Student: Which surface of the target does this nanobody cover?

Tutor: It covers a face made mostly of beta strands on an acylphosphatase from Robinsoniella, where hydrophobic and charged side chains lie close together. All structures and binding effects here are computed, not measured.

Student: The target sequence is: MKVRKRLIILGTGSEKRLKPRLFFMAGKMGLSGWIINMSTGVLEAEFQGDERRIQKYIDRITAEYNLNMDNIRCELVEMDEADDGSLRIG

The starting nanobody is: EVQLVESGGGLVQAGGSLGLSCSASGLTLSTYANGWYRQAPGKQREFVARINERGDTLYADTVKGRFTISRDNAKNTVYLQMNSLKPEDTAVYYCSSIKGPRTIYWGQGTLVTVSS

Numbering is sequential along each chain, with no antibody scheme. What happens with R50K+P101D? In the binder, CDR2's R50 forms a salt bridge with target E44 and lies against I8, near the like-charged R6. CDR3's P101 rests on target W34.

Tutor: Predicted binding is greatly reduced, and the mutant has no reliable placement. Lysine keeps the charge but lacks arginine's broad hydrogen-bonding tip, and aspartate is a poor partner for an aromatic ring. Either could be responsible.

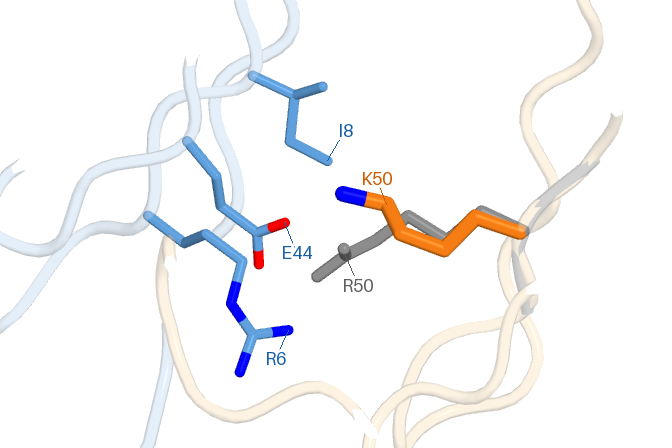
R50K overlaid on the earlier pose near target R6, I8 and E44, with the old side chain gray, the new one orange and target residues blue. Only one of the repeated predictions is pictured each time, with dashes for its possible hydrogen bonds; only those that persist from model to model count as bonds in the text.

Student: What about T103N, at a CDR3 position without lasting target contact?

Tutor: Predicted binding is essentially unchanged. Asparagine also stays clear of the target, which probably explains the tolerance, although binder R45 now meets target S39. The baseline, our best design so far, remains the starting nanobody.

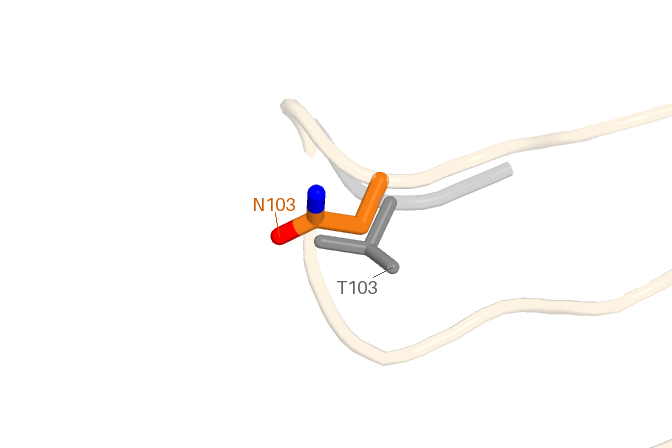
T103N, with no target residue close enough to draw.

Student: And A33Q+E53Y? CDR1's A33 only grazes target R6, while CDR2's E53 forms a salt bridge with it.

Tutor: This pair sharply reduces predicted binding and leaves the complex uncertain. Tyrosine cannot supply the negative charge, and glutamine may crowd the same spot, but their effects cannot be separated.

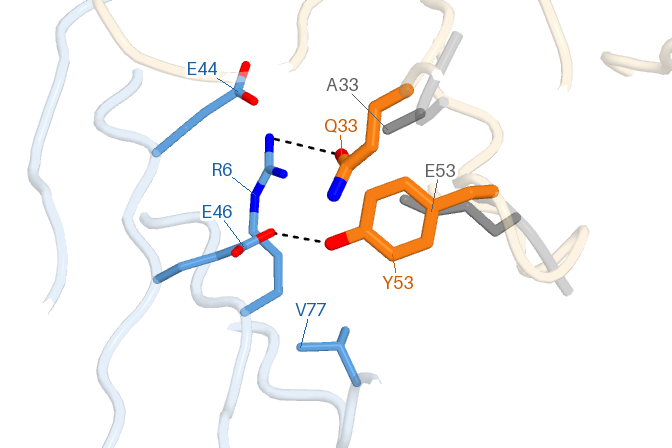
A33Q+E53Y near target R6, E44, E46 and V77.

Student: L58 in CDR2 lies against target I8 and R73. How does L58I fare?

Tutor: It leaves predicted binding about the same. Isoleucine keeps R73 and trades I8 for E75. Binder F47 picks up I8 and binder D61 pairs with R73, while target S39 exchanges binder Y37 for R45. These shifts seem to balance, and L58 stays.

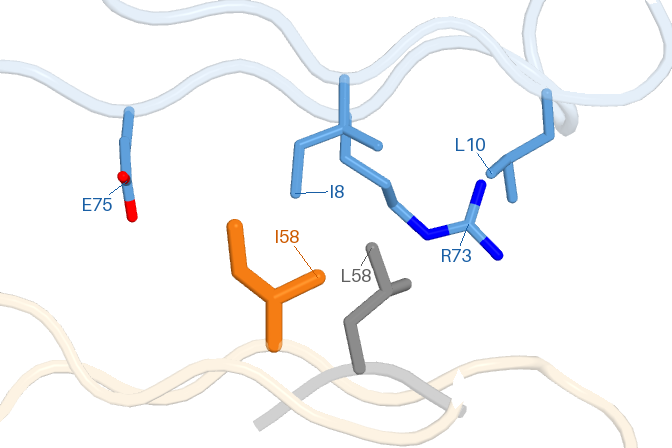
L58I among target I8, L10, R73 and E75.

Student: S96 in CDR3 just brushes target M38. What does S96K do?

Tutor: Predicted binding is strongly reduced, with no dependable pose. A long, charged side chain may be hard to accommodate beside the hydrophobic methionine.

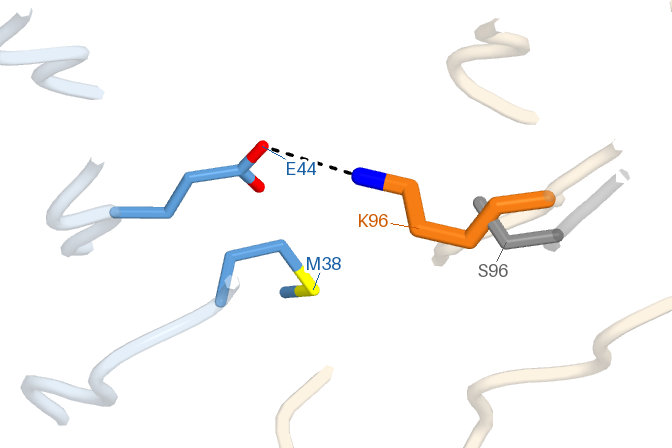
S96K near target M38 and E44.

Student: Suppose we take R50K+L58R, changing the arginine paired with target E44 and the leucine against I8 and R73.

Tutor: The result is a large reduction in predicted binding, and the nanobody's position is unresolved. The new arginine could repel target R73, but R50K also appeared in an earlier unfavorable pair, so neither mutation can be singled out.

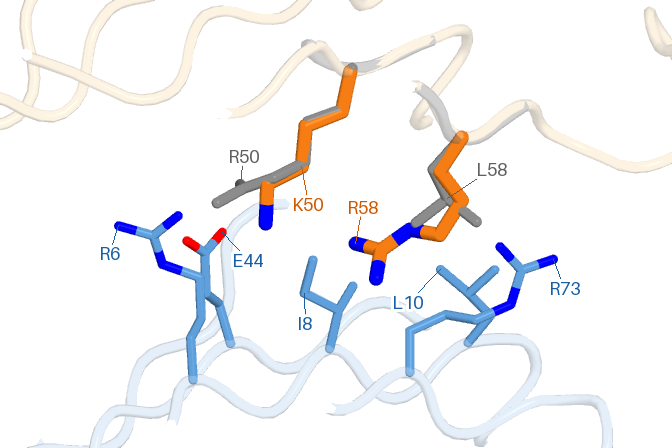
R50K+L58R overlaid on the earlier pose near target R6, I8, L10, E44 and R73.

Student: How about R50S+P101D, again at the partners of target E44 and W34?

Tutor: Predicted binding is reduced, though less severely than with R50K+P101D. Serine cannot form the salt bridge, and proline's ring is gone. With neither mutant reliably placed, contacts cannot explain the difference.

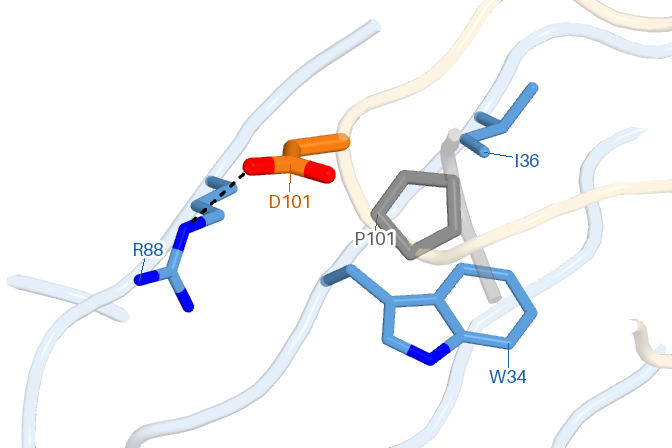
P101D near target W34, I36 and R88.

Student: L58G+S96D alters the leucine against target I8 and R73 and the serine bordering M38. What follows?

Tutor: Predicted binding is much reduced, and no convincing complex emerges. Glycine removes a hydrophobic side chain while aspartate brings charge near methionine. Both are plausible costs.

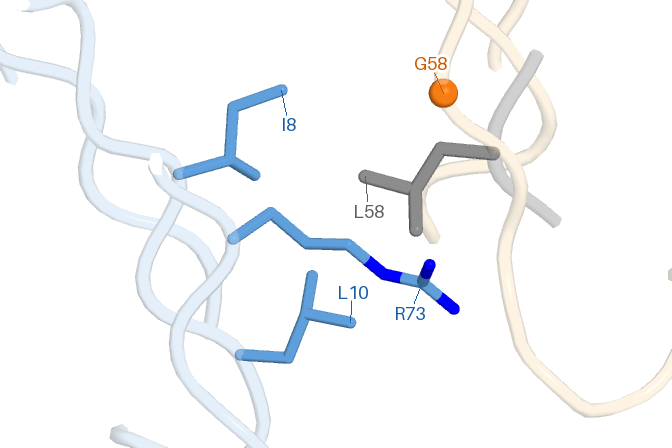
L58G near target I8, L10 and R73.

Student: N52 in CDR2 touches target E75 and hydrogen-bonds to it. What about N52R?

Tutor: That alone greatly reduces predicted binding, leaving the pose in doubt. Arginine might seem a natural partner for glutamate, but it is probably too long to reproduce asparagine's close fit, and it adds positive charge near target R6.

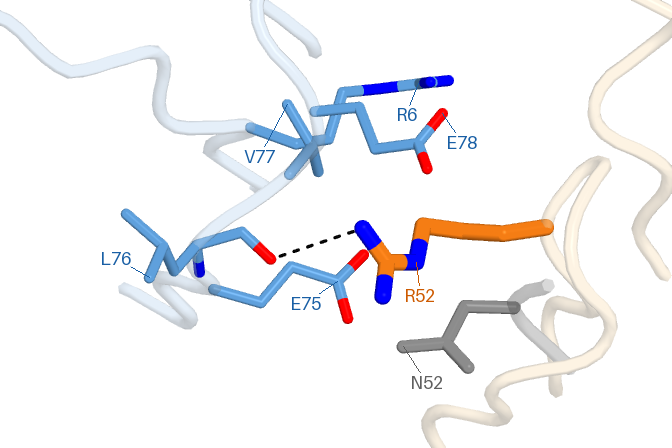
N52R near target R6, E75, L76, V77 and E78.

Student: What comes of A33V, at the alanine that grazes target R6?

Tutor: Predicted binding is improved. Valine makes a real contact with R6, plausibly filling a small gap with its two extra methyl groups. The gain comes despite binder E53 now lying near the like-charged target E75. This mutant becomes the baseline.

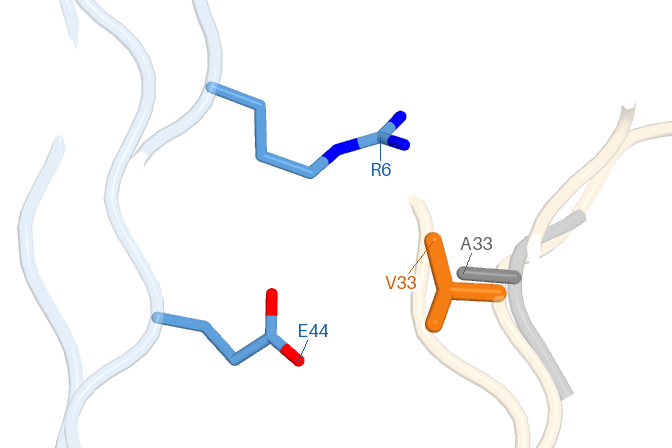
A33V beside target R6 and E44.

Student: On that baseline, what about S96H+I98V? S96 skims target M38, and CDR3's I98 contacts W34, I36 and M38.

Tutor: Here predicted binding is reduced. Histidine reaches M38, but valine keeps only M38, and binder W106 loses its contact with that methionine. Thinner coverage of the hydrophobic patch is a likely reason, with the blame undivided.

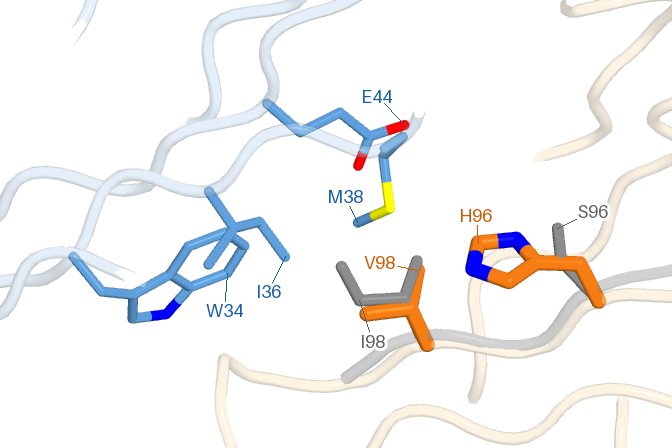
S96H+I98V near target W34, I36, M38 and E44.

Student: G100 in CDR3 makes only glancing contact with target W34. How does G100L do?

Tutor: It reduces predicted binding steeply and gives no trustworthy pose. The loop may need backbone angles that glycine adopts more easily than other residues.

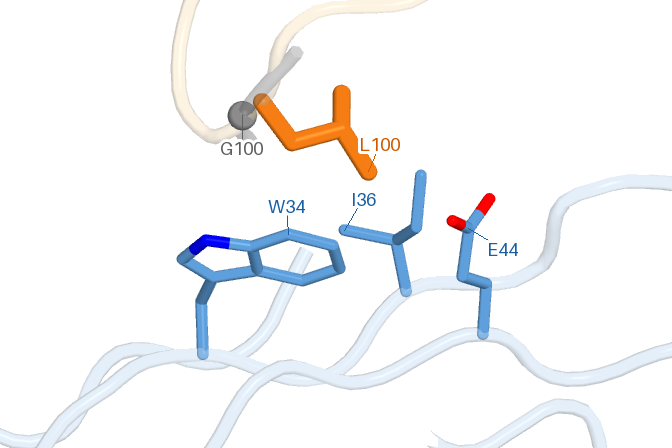
G100L near target W34, I36 and E44.

Student: And S96T+G100W, at those light contacts with target M38 and W34?

Tutor: Predicted binding is reduced, but less than with G100L. Threonine makes no lasting contact, whereas tryptophan spreads over target W34, I36, M38 and E44. Meanwhile binder V33 loses target R6, and binder I98 loses W34. A large residue can evidently fit in this model, but the new contacts seem to come at the expense of existing ones.

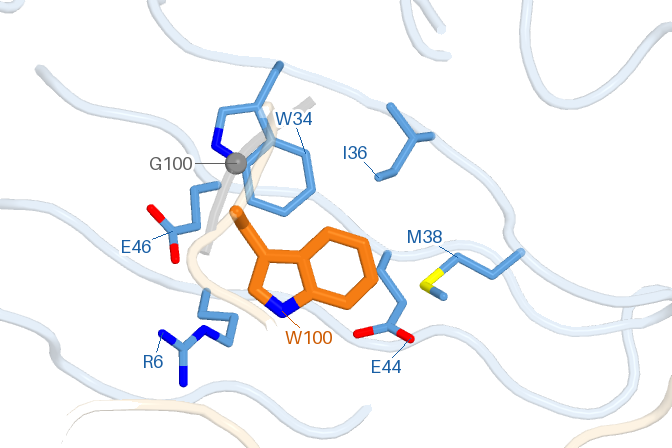
G100W among target R6, W34, I36, M38, E44 and E46.

Student: In this baseline R50 bridges both target E44 and E75, and E53 pairs with R6. What does R50H+E53I give?

Tutor: It gives greatly reduced predicted binding and no settled placement. Histidine is shorter and mostly neutral, and isoleucine is uncharged, so salt bridges are probably lost at both positions.

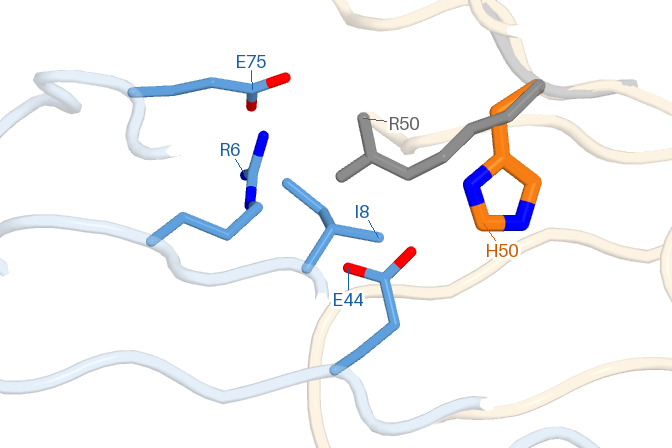
R50H overlaid on the earlier pose near target R6, I8, E44 and E75.

Student: R50P+G100K changes that same arginine and the glycine beside target W34. How does it compare?

Tutor: Predicted binding is heavily reduced, and the arrangement is uncertain. Proline cannot reach the glutamates and may distort the binder's strand, while lysine could restrict the CDR3 loop.

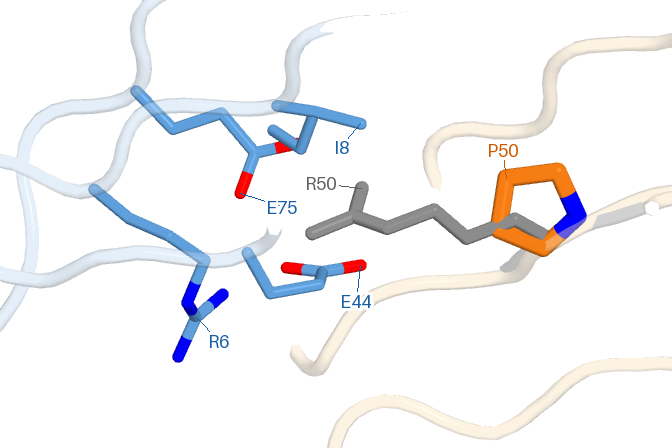
R50P overlaid on the earlier pose near target R6, I8, E44 and E75.

Student: E53 attracts target R6 but also sits near the like-charged E75. What happens with E53N?

Tutor: Predicted binding is greatly reduced, without a credible pose. This single mutation suggests that the salt bridge to R6 is worth more than any relief from repulsion, although asparagine's shorter reach may also matter.

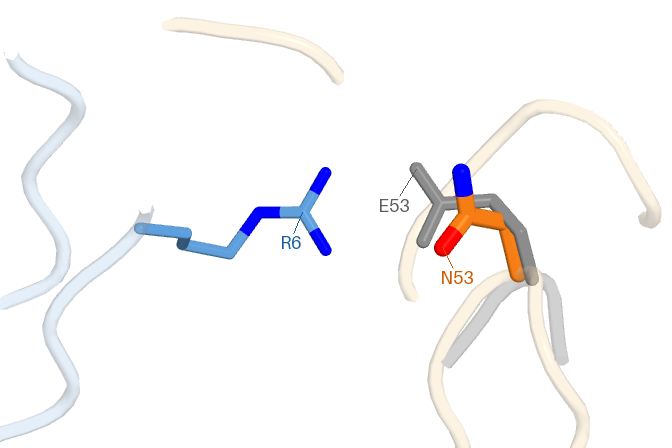
E53N overlaid on the earlier pose near target R6.

Student: And R50W by itself, replacing the arginine that lies against target I8 and bridges E44 and E75?

Tutor: The reduction in predicted binding is large, and the nanobody cannot be placed with confidence. Tryptophan offers hydrophobic surface for I8 but no charge for the glutamates. This shows that changing R50 alone can account for a large predicted loss.

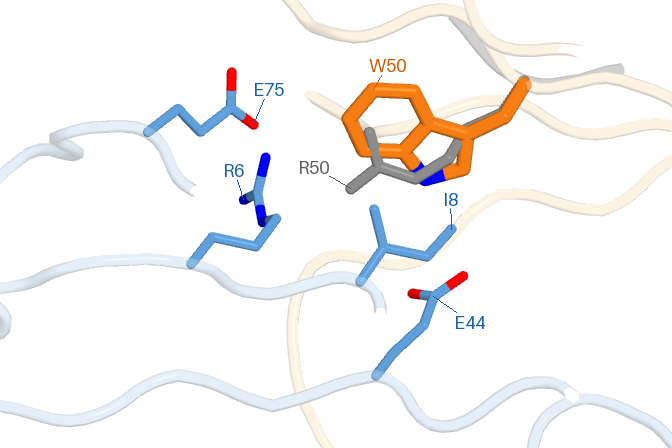
R50W near target R6, I8, E44 and E75.

Student: What about T103N+I104L in CDR3? T103 has no regular partner, and I104 touches target I36.

Tutor: Together they improve predicted binding. N103 still makes no lasting contact, leucine meets target M38 instead of I36, and binder R50 and I98 both gain close contact with target E44. Leucine's different branching may let the loop settle better. T103N made little difference earlier, which points toward I104L, but that mutation is not tested alone. Both join the baseline.

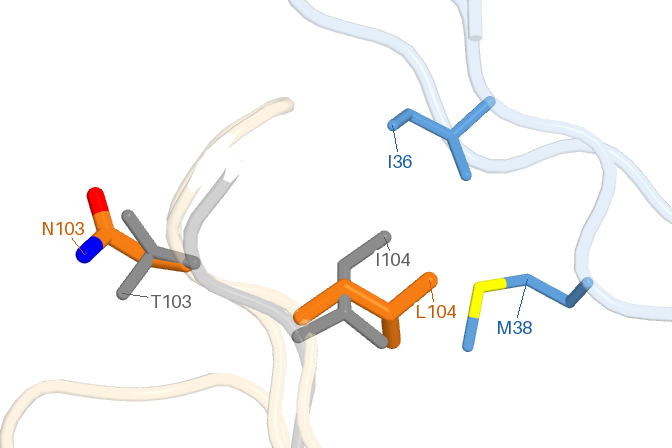
T103N+I104L near target I36 and M38.

Student: How does R50E+I98L fare? R50 bridges target E44 and E75, and I98 now touches W34, I36, M38 and E44.

Tutor: Predicted binding is sharply reduced. E50 faces two like charges, and leucine loses M38 while keeping the other three contacts. Binder Q44 also loses its hydrogen bond to target T40, and binder L58 leaves L10. Charge reversal is the likeliest cause, though I98L may contribute. The baseline stands.

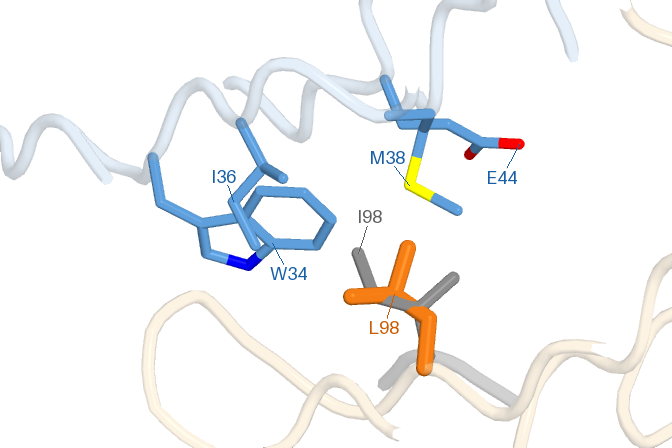
I98L near target W34, I36, M38 and E44.

Student: Which design is best overall?

Tutor: It is A33V+T103N+I104L, with predicted binding greatly improved over the start and an interface modelled with moderate confidence.

Its sequence is: EVQLVESGGGLVQAGGSLGLSCSASGLTLSTYVNGWYRQAPGKQREFVARINERGDTLYADTVKGRFTISRDNAKNTVYLQMNSLKPEDTAVYYCSSIKGPRNLYWGQGTLVTVSS

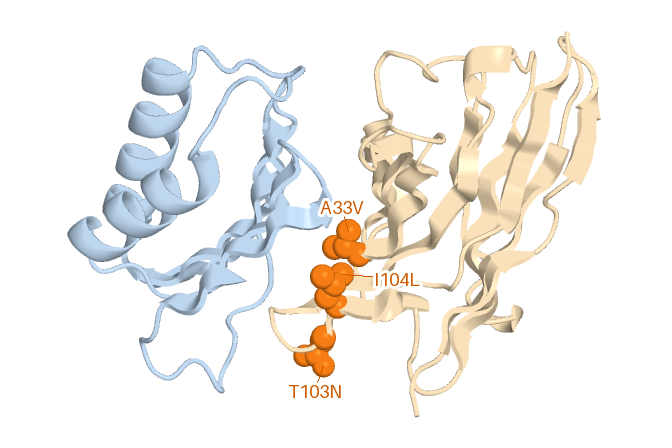
The final complex, with the target pale blue, the binder pale orange and side chains that differ from the start as orange spheres.

Student: So what does this target want from a binder?

Tutor: The predictions favor matched charges beside a closely fitted hydrophobic patch. In CDR2, they favor arginine at 50 for target E44 and E75, glutamate at 53 for R6, and a compact asparagine at 52 for E75. A small hydrophobic valine at binder 33 suits R6, and either leucine or isoleucine serves at binder 58, near R73.

Target W34, I36 and M38 are covered by the binder's nonpolar I98, P101, L104 and W106. The framework helps too, with Y37 and R45 at target M38 and S39, F47 at L10 and V42, and Q44 at T40.

The predictions argue against replacing binder R50 or E53, putting a long, charged residue at 52 or 96, or giving up G100. Modest changes in hydrophobic shape that preserve the salt bridges fare best.